# Designing a minibinder against a DUF6933 protein from Ferrithrix thermotolerans

How do you grip a surface where greasy side chains sit right beside charged ones? This site on the DUF6933 domain-containing protein from Ferrithrix thermotolerans mixes leucine and aromatic rings with acidic groups, across helices and a neighbouring loop. A binder has to cover the nonpolar parts without stranding polar groups away from water. All structures and binding changes here come from computation, not measurement.

Target sequence: MILCCTLKLRKVLDPSENILSDLEPSPNEWYANLIWIQGRKCLLASHAGTMFSVFAPDIRLSDIRPIGKFLVPLIEAQLDSENLDRQTFGQLDPSCVVVTSTADRSVLGRMTDLALSCEYIVERDGGLKNIDLKDLHYFIQRNITNLADYQQPVKLAAEWGKED

Starting binder: QRRRERDFRARKRQLQRSRDIIKFLKRKVKEARKSGNGGANARLRFLRRYLKRRQRHYNVDKKQFRRLFRQ

Co-folded model of the target and the binder:
Amino acid sequence: MILCCTLKLRKVLDPSENILSDLEPSPNEWYANLIWIQGRKCLLASHAGTMFSVFAPDIRLSDIRPIGKFLVPLIEAQLDSENLDRQTFGQLDPSCVVVTSTADRSVLGRMTDLALSCEYIVERDGGLKNIDLKDLHYFIQRNITNLADYQQPVKLAAEWGKED
Amino acid sequence: QRRRERDFRARKRQLQRSRDIIKFLKRKVKEARKSGNGGANARLRFLRRYLKRRQRHYNVDKKQFRRLFRQ
């Protein structure tokens, strides 16, 4: 699994994480960002080719060290909840994650829009402790962007697995 | 028919949430404008850009909804 992390996120990862530079961009990469909502750290991760995404509210830095053991189960849980094959994005090994920098500004822009949507939902639900997280994930997998002629991430993810 | 009805309700809820996000962003823009300092100006340009993008996405989502359900 290749995980493109923002600088802010890379700074707080375990120093033993396998960090590489100058990797060739691929739409099968994942992007991750550390965001602040109501003074708490949250993790947002998105598949670059589909924007299929996971949101983890109120994380501790110890939870994401190592990042693969935290993130891969969340991705798999979201695939299960959408009745998608756990191998939709390939075999995800929580102990085999390559961390690199973010290069695709379009993916970063879509993730910033998504972060604002998550912030709205947190406010609507009365704070981070009160989030209907299942409903939040249902919404974000159907939140369109200009990717692939404004297709829903869940539909792009379903087609991604079939192309494998 | 029952599946189509579920899809209609789910898509309608999605469209309403998209509209509510736009209202949220408009409020954030208004708050940033009232702050009136240099940091607020950068934040204001940032929020305005995302508000415009969100409005475009909402308009597309609404057109797709109309085509699928003719309402």

The binder has 71 residues and presents two helices to the site. Every residue numbered above 100 belongs to the target. Each design modifies the current lead, initially the starting binder, and is compared with it.

## 1. Asp20Asn/Ile21Met/Phe24Leu

The Asp20Asn/Ile21Met/Phe24Leu variant shows much poorer predicted binding. In the lead, all three first-helix residues touch the target's Tyr120, with Ile21 also reaching Ser117 and Phe139, and Phe24 reaching Glu119 and Glu123. The variant has no reliable pose. Reshaping so much around one ring may be the problem, but no single change can be blamed.

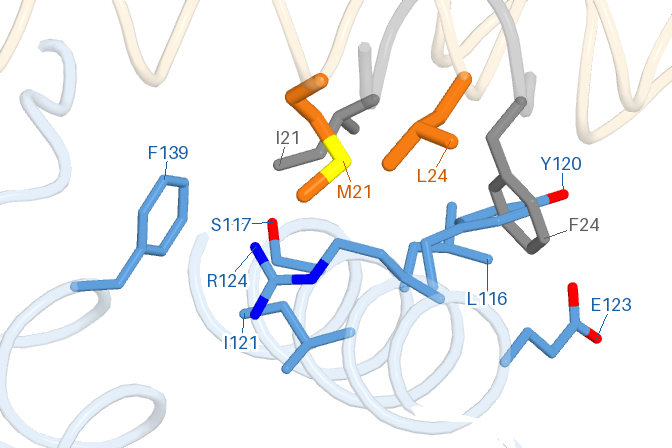
Ile21Met and Phe24Leu near Ser117, Tyr120 and Phe139, with old side chains gray, new ones orange and target residues blue. Here and below, any dashes link polar atoms that lie close in one sampled model; the discussion ignores those that don't recur across predictions.

## 2. Arg27Pro/Asp61Ser

Under Arg27Pro/Asp61Ser, predicted affinity drops sharply. Arg27 in the lead forms a salt bridge with Glu123, while Asp61 on the second helix rests against Ile144. No dependable pose emerges. Proline removes the charge and tends to break helices, making it a suspect, though the serine could contribute.

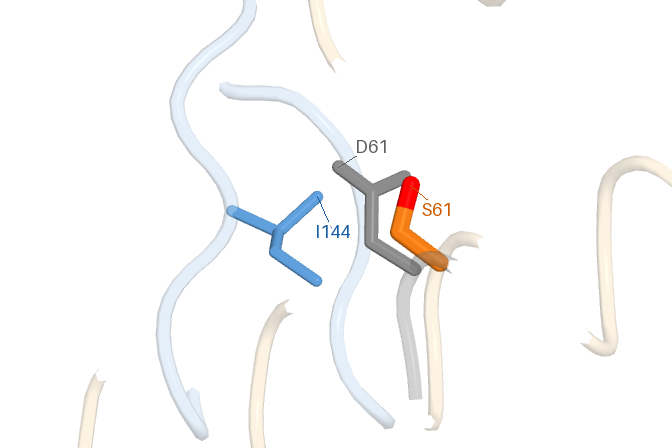
Asp61Ser beside the target's Ile144.

## 3. Arg27Gln

As for Arg27Gln, the binder is predicted to end up binding worse. Neutral glutamine gives up the Glu123 salt bridge and finds no steady partner. The Leu25 contact with Leu116 and the Arg54 hydrogen bond to Ser117 also go, although His57 gains a bond to the Ile144 backbone. Positive charge near Glu123 appears useful.

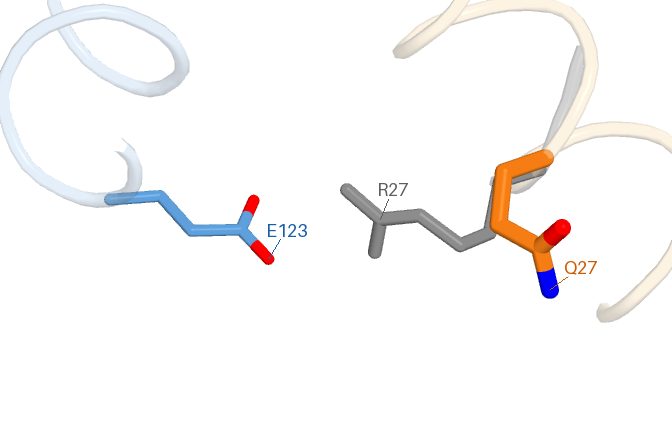
Arg27Gln with the target's Glu123.

## 4. Arg53Tyr/Asp61Asn

The Arg53Tyr/Asp61Asn variant shows far weaker computed binding. Tyrosine cannot reproduce the salt bridge from Arg53, on the second helix, to Asp113, and asparagine neutralizes the residue lying against Ile144. Losing the ion pair is a plausible cause, but the pose is too uncertain to check.

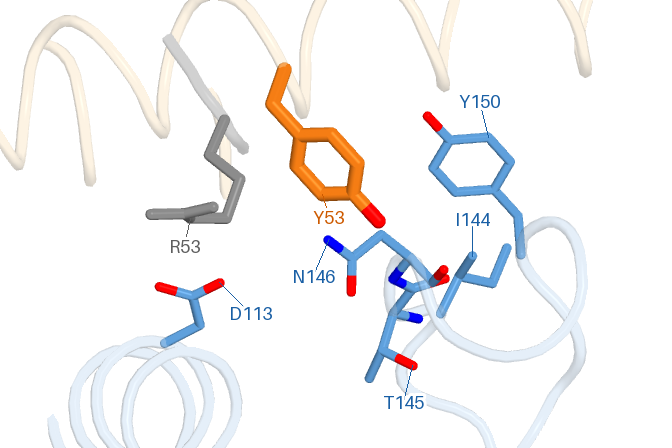
Arg53Tyr with the target's Asp113, Ile144 and Tyr150.

## 5. Arg17Gln/Arg54Tyr

Under Arg17Gln/Arg54Tyr, modelled affinity falls steeply. The lead's Arg17 pairs with Asp135 and lies against Phe139, despite sitting near the like-charged Arg124. Arg54 hydrogen-bonds to Ser117 and Asn143. Each helix thus loses a long, flexible hydrogen-bond donor, and without a trustworthy pose I can't say which matters more.

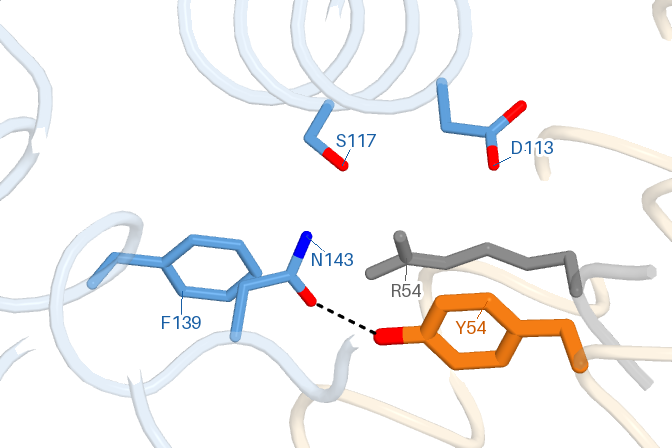
Arg54Tyr among the target's Asp113, Ser117, Phe139 and Asn143.

## 6. Gln14Trp/Lys28His/Arg53Ile

As for Gln14Trp/Lys28His/Arg53Ile, the binder is expected to bind far worse and has no convincing placement. Gln14, on the first helix, hydrogen-bonds to the backbone of Phe139 and Arg142 in the lead, a job bulky tryptophan may struggle with. Lys28 only grazes Glu119, while isoleucine at 53 cannot form the Asp113 salt bridge. The effects can't be separated.

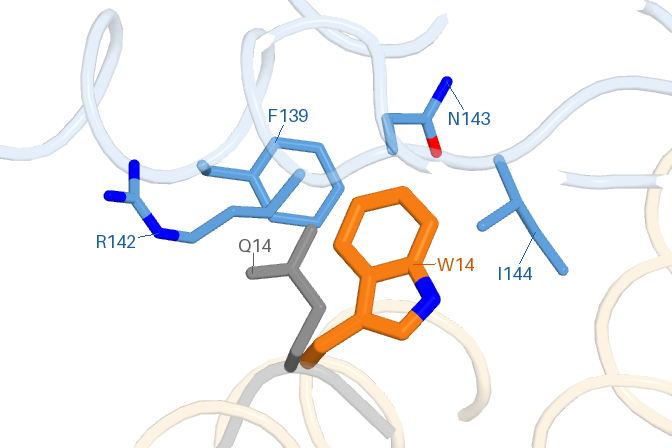
Gln14Trp, overlaid on the lead's pose, near the target's Phe139, Arg142, Asn143 and Ile144.

## 7. Ile21Tyr

The Ile21Tyr variant shows much weaker predicted binding. Ile21 nestles against Ser117, Tyr120 and Phe139, and this change alone leaves the binder without a credible pose. My inference is that the spot is shape-sensitive, suiting a compact, branched hydrophobe better than a long ring with a hydroxyl.

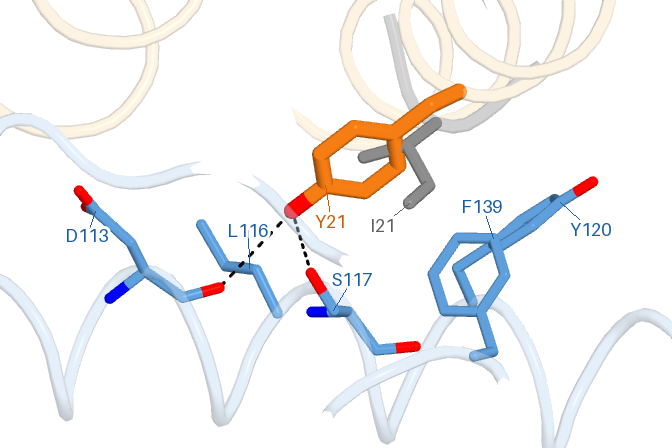
Ile21Tyr among the target's Leu116, Ser117, Tyr120 and Phe139.

## 8. Asp20Pro

Under Asp20Pro, expected affinity goes down a long way. Asp20 leans on Tyr120 in the lead, and the variant cannot be placed with confidence. Proline lacks the backbone NH that a helix needs, so this may say more about distorting the first helix than about needing aspartate.

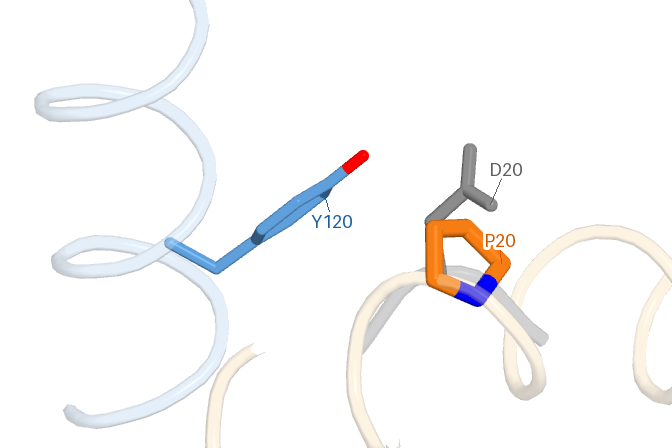
Asp20Pro beside the target's Tyr120.

## 9. Ile21Ser/Phe24Leu/Phe46Met

As for Ile21Ser/Phe24Leu/Phe46Met, the binder comes out binding much worse in the prediction, with no reliable pose. Serine and leucine offer less nonpolar surface to Tyr120, and methionine replaces the second-helix ring that touches Thr112. Thinner packing is a reasonable guess, though no change is isolated.

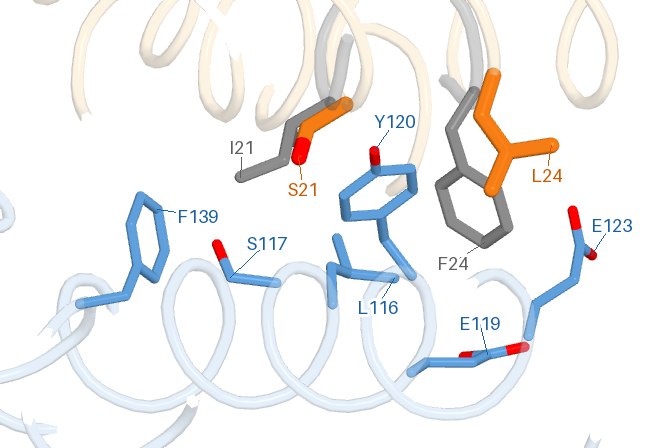
Phe24Leu and Ile21Ser, overlaid on the lead's pose, near the target's Leu116, Tyr120, Glu123 and Phe139.

## 10. Arg11Phe/Phe24Trp

The Arg11Phe/Phe24Trp variant shows far better predicted binding and becomes the current lead. Arg11 sat near the like-charged Lys155, whereas Phe11 packs against Tyr150 in the target's loop. Trp24 keeps the phenylalanine's contacts with Glu119, Tyr120 and Glu123, adds Leu116, and hydrogen-bonds to Glu123. An indole suits such mixed surfaces, being a broad ring with an NH donor. Either change, or both, could account for the gain.

The pose shifts too. Gln14 trades its backbone bond to Arg142 for one to Ile144, Arg43 pairs with Glu119, and Tyr50 bonds to the Asp113 backbone. Arg17 loses its Asp135 salt bridge, and Ile21 leaves Phe139.

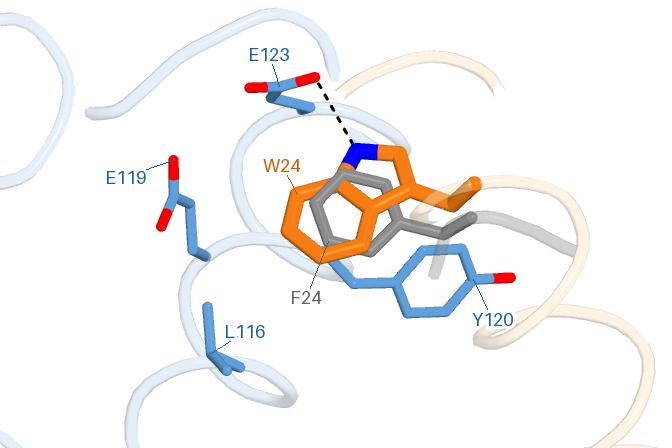
Phe24Trp with the target's Leu116, Glu119, Tyr120 and Glu123.

## 11. Ala32Thr/Tyr58Leu

Under Ala32Thr/Tyr58Leu, computed affinity goes down heavily. Neither position, one on each helix, contacts the target steadily before or after. Yet Tyr50 loses a hydrogen bond to Asp113, and Asp61 loses its bond and packing with Tyr150. Direct contacts don't explain this, though the binder's own helix packing may be disturbed.

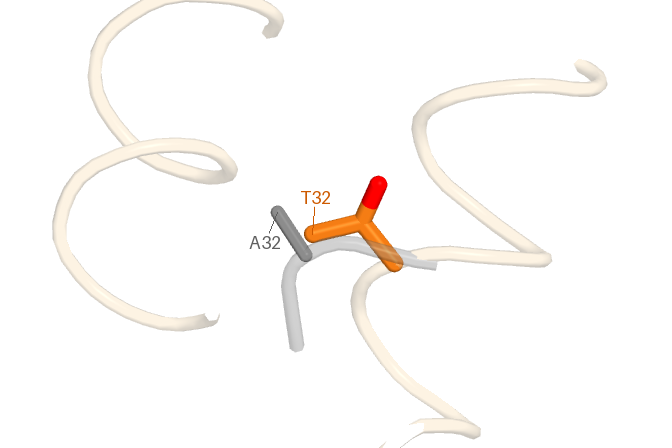
Ala32Thr, with no target residue close enough to draw.

## 12. Gln14Glu/Lys28Phe/Phe46His

As for Gln14Glu/Lys28Phe/Phe46His, the binder is modelled as binding far worse, and its placement is uncertain. In the current lead, Gln14 bonds to Asn143 and the Ile144 backbone, Lys28 pairs with Glu123, and Phe46 covers Thr112 and Leu116. Glutamate lacks the amide donor, phenylalanine lacks the charge, and histidine is more polar than the ring it replaces. Any of these might hurt.

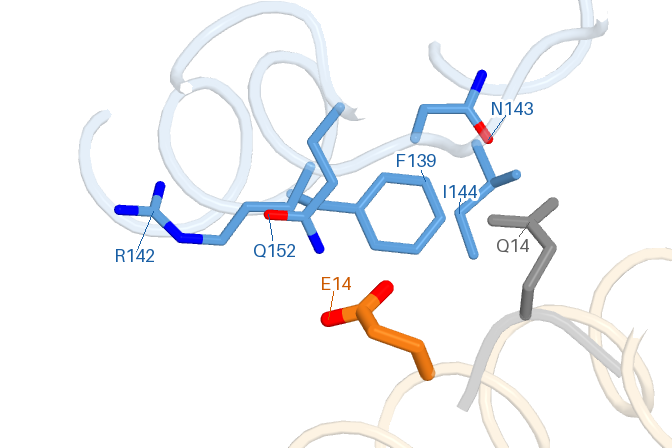
Gln14Glu near the target's Arg142, Asn143 and Ile144.

## 13. Phe11Met/Arg17Lys/Lys28Phe

The Phe11Met/Arg17Lys/Lys28Phe variant shows much poorer computed binding, with no settled pose. It removes the ring against Tyr150, shortens the residue that touches Phe139 and bonds to its backbone, and gives up the Lys28 salt bridge to Glu123. Lys28Phe also appears in design 12, which makes it suspicious without proving it responsible.

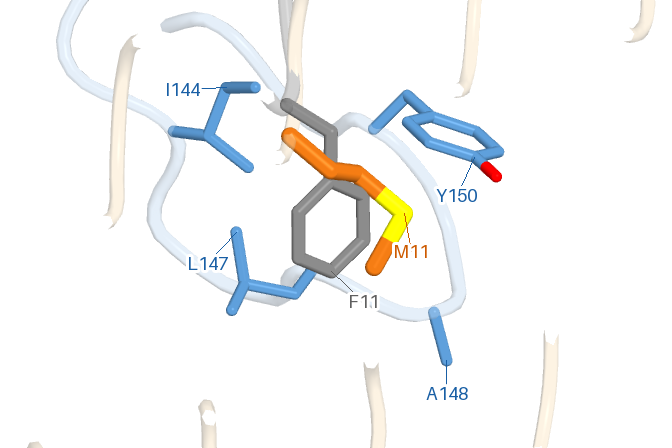
Phe11Met near the target's Ile144, Leu147 and Tyr150.

## 14. Tyr50Asn

Under Tyr50Asn, predicted affinity goes up, giving a new lead. Tyr50, on the second helix, touched Thr112, Asp113 and Leu116 and hydrogen-bonded to the side chain and backbone of Asp113. Asparagine keeps only the Leu116 contact, so the contacts don't explain the gain. Perhaps a smaller residue lets the helix settle more comfortably.

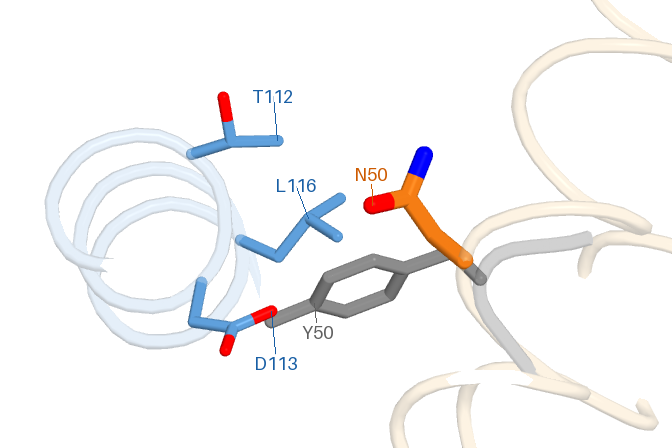
Tyr50Asn with the target's Thr112, Asp113 and Leu116.

## 15. Asp7Arg/Phe46Leu/His57Lys

As for Asp7Arg/Phe46Leu/His57Lys, the binder is expected to bind better, and it takes over as lead. Asp7 had no steady partner, but Arg7 reaches from the first helix to the Asp149 backbone. Lys57 packs against Asp113, which histidine only brushed. Leu46 gives up the contacts with Thr112 and Leu116.

Elsewhere, Arg53 meets Thr112 and Arg67 pairs with Asp149. Gln14 loses its packing with Asn143, Arg17 its Phe139 backbone bond, and Arg43 its Glu119 salt bridge. Added positive charge near two aspartates plausibly helps, but the credit belongs to the set.

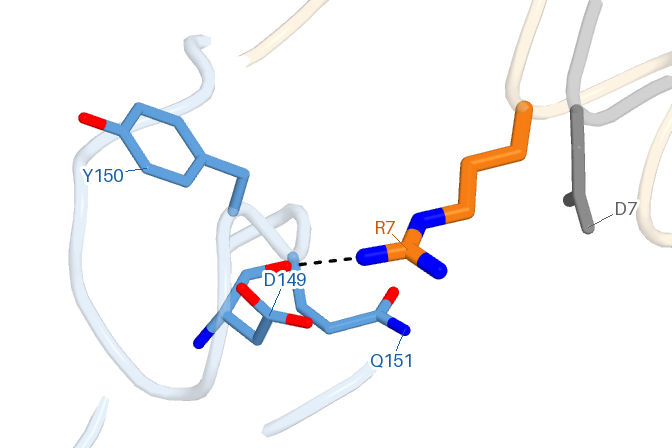
Asp7Arg near the target's Asp149, Tyr150 and Gln151.

## 16. Asn59Arg

The Asn59Arg variant shows essentially unchanged predicted binding, so the lead stays. Neither side chain at this second-helix position contacts the target steadily. Extra positive charge seems to offer little without a partner.

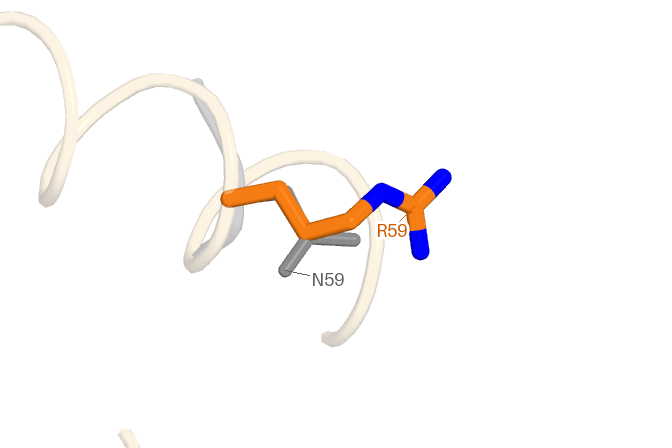
Asn59Arg, with no target residue within drawing range.

## What this target wants

Design 15 is the best overall, with a confidently modelled interface and far better predicted binding than the start. It carries Asp7Arg/Arg11Phe/Phe24Trp/Phe46Leu/Tyr50Asn/His57Lys.

Final binder: QRRRERRFRAFKRQLQRSRDIIKWLKRKVKEARKSGNGGANARLRLLRRNLKRRQRKYNVDKKQFRRLFRQ

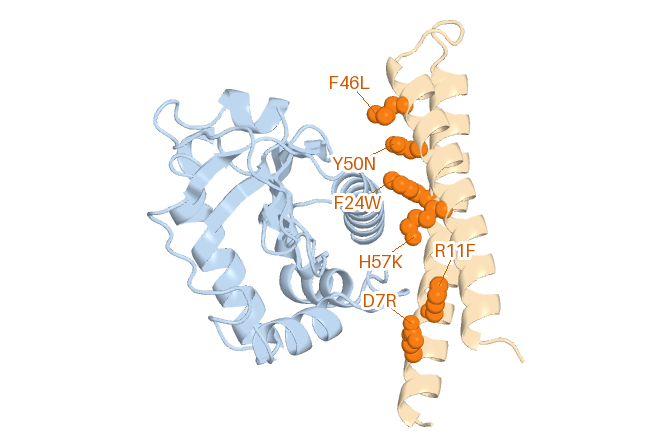
The final complex, with the target pale blue, the binder pale orange and side chains that differ from the start as orange spheres.

The predictions favor a nonpolar centre, with compact Ile21 against Ser117 and Tyr120, broad Trp24 spanning Leu116 to Glu123, and Leu25 on Leu116. Alongside it, small Asn50 is preferred to tyrosine. At the target's loop, the favored design puts aromatic Phe11 on Ile144 and Tyr150, adds Gln64 and Leu68 against Tyr150, and uses the Gln14 amide to bond to the Ile144 backbone.

Around these, the predictions favor long basic side chains with partners: Lys28 at Glu123, Arg53 and Lys57 at Asp113, Arg54 at Ser117, Arg17 against Phe139, and Arg7 and Arg67 at Asp149. Many of these are supported only by modelled contacts or combined changes.

They disfavor proline within the first helix, tyrosine at 21 and neutralizing Arg27, at least in the starting pose. They also warn against treating Ala32 and Tyr58 as free to change together just because neither holds the target.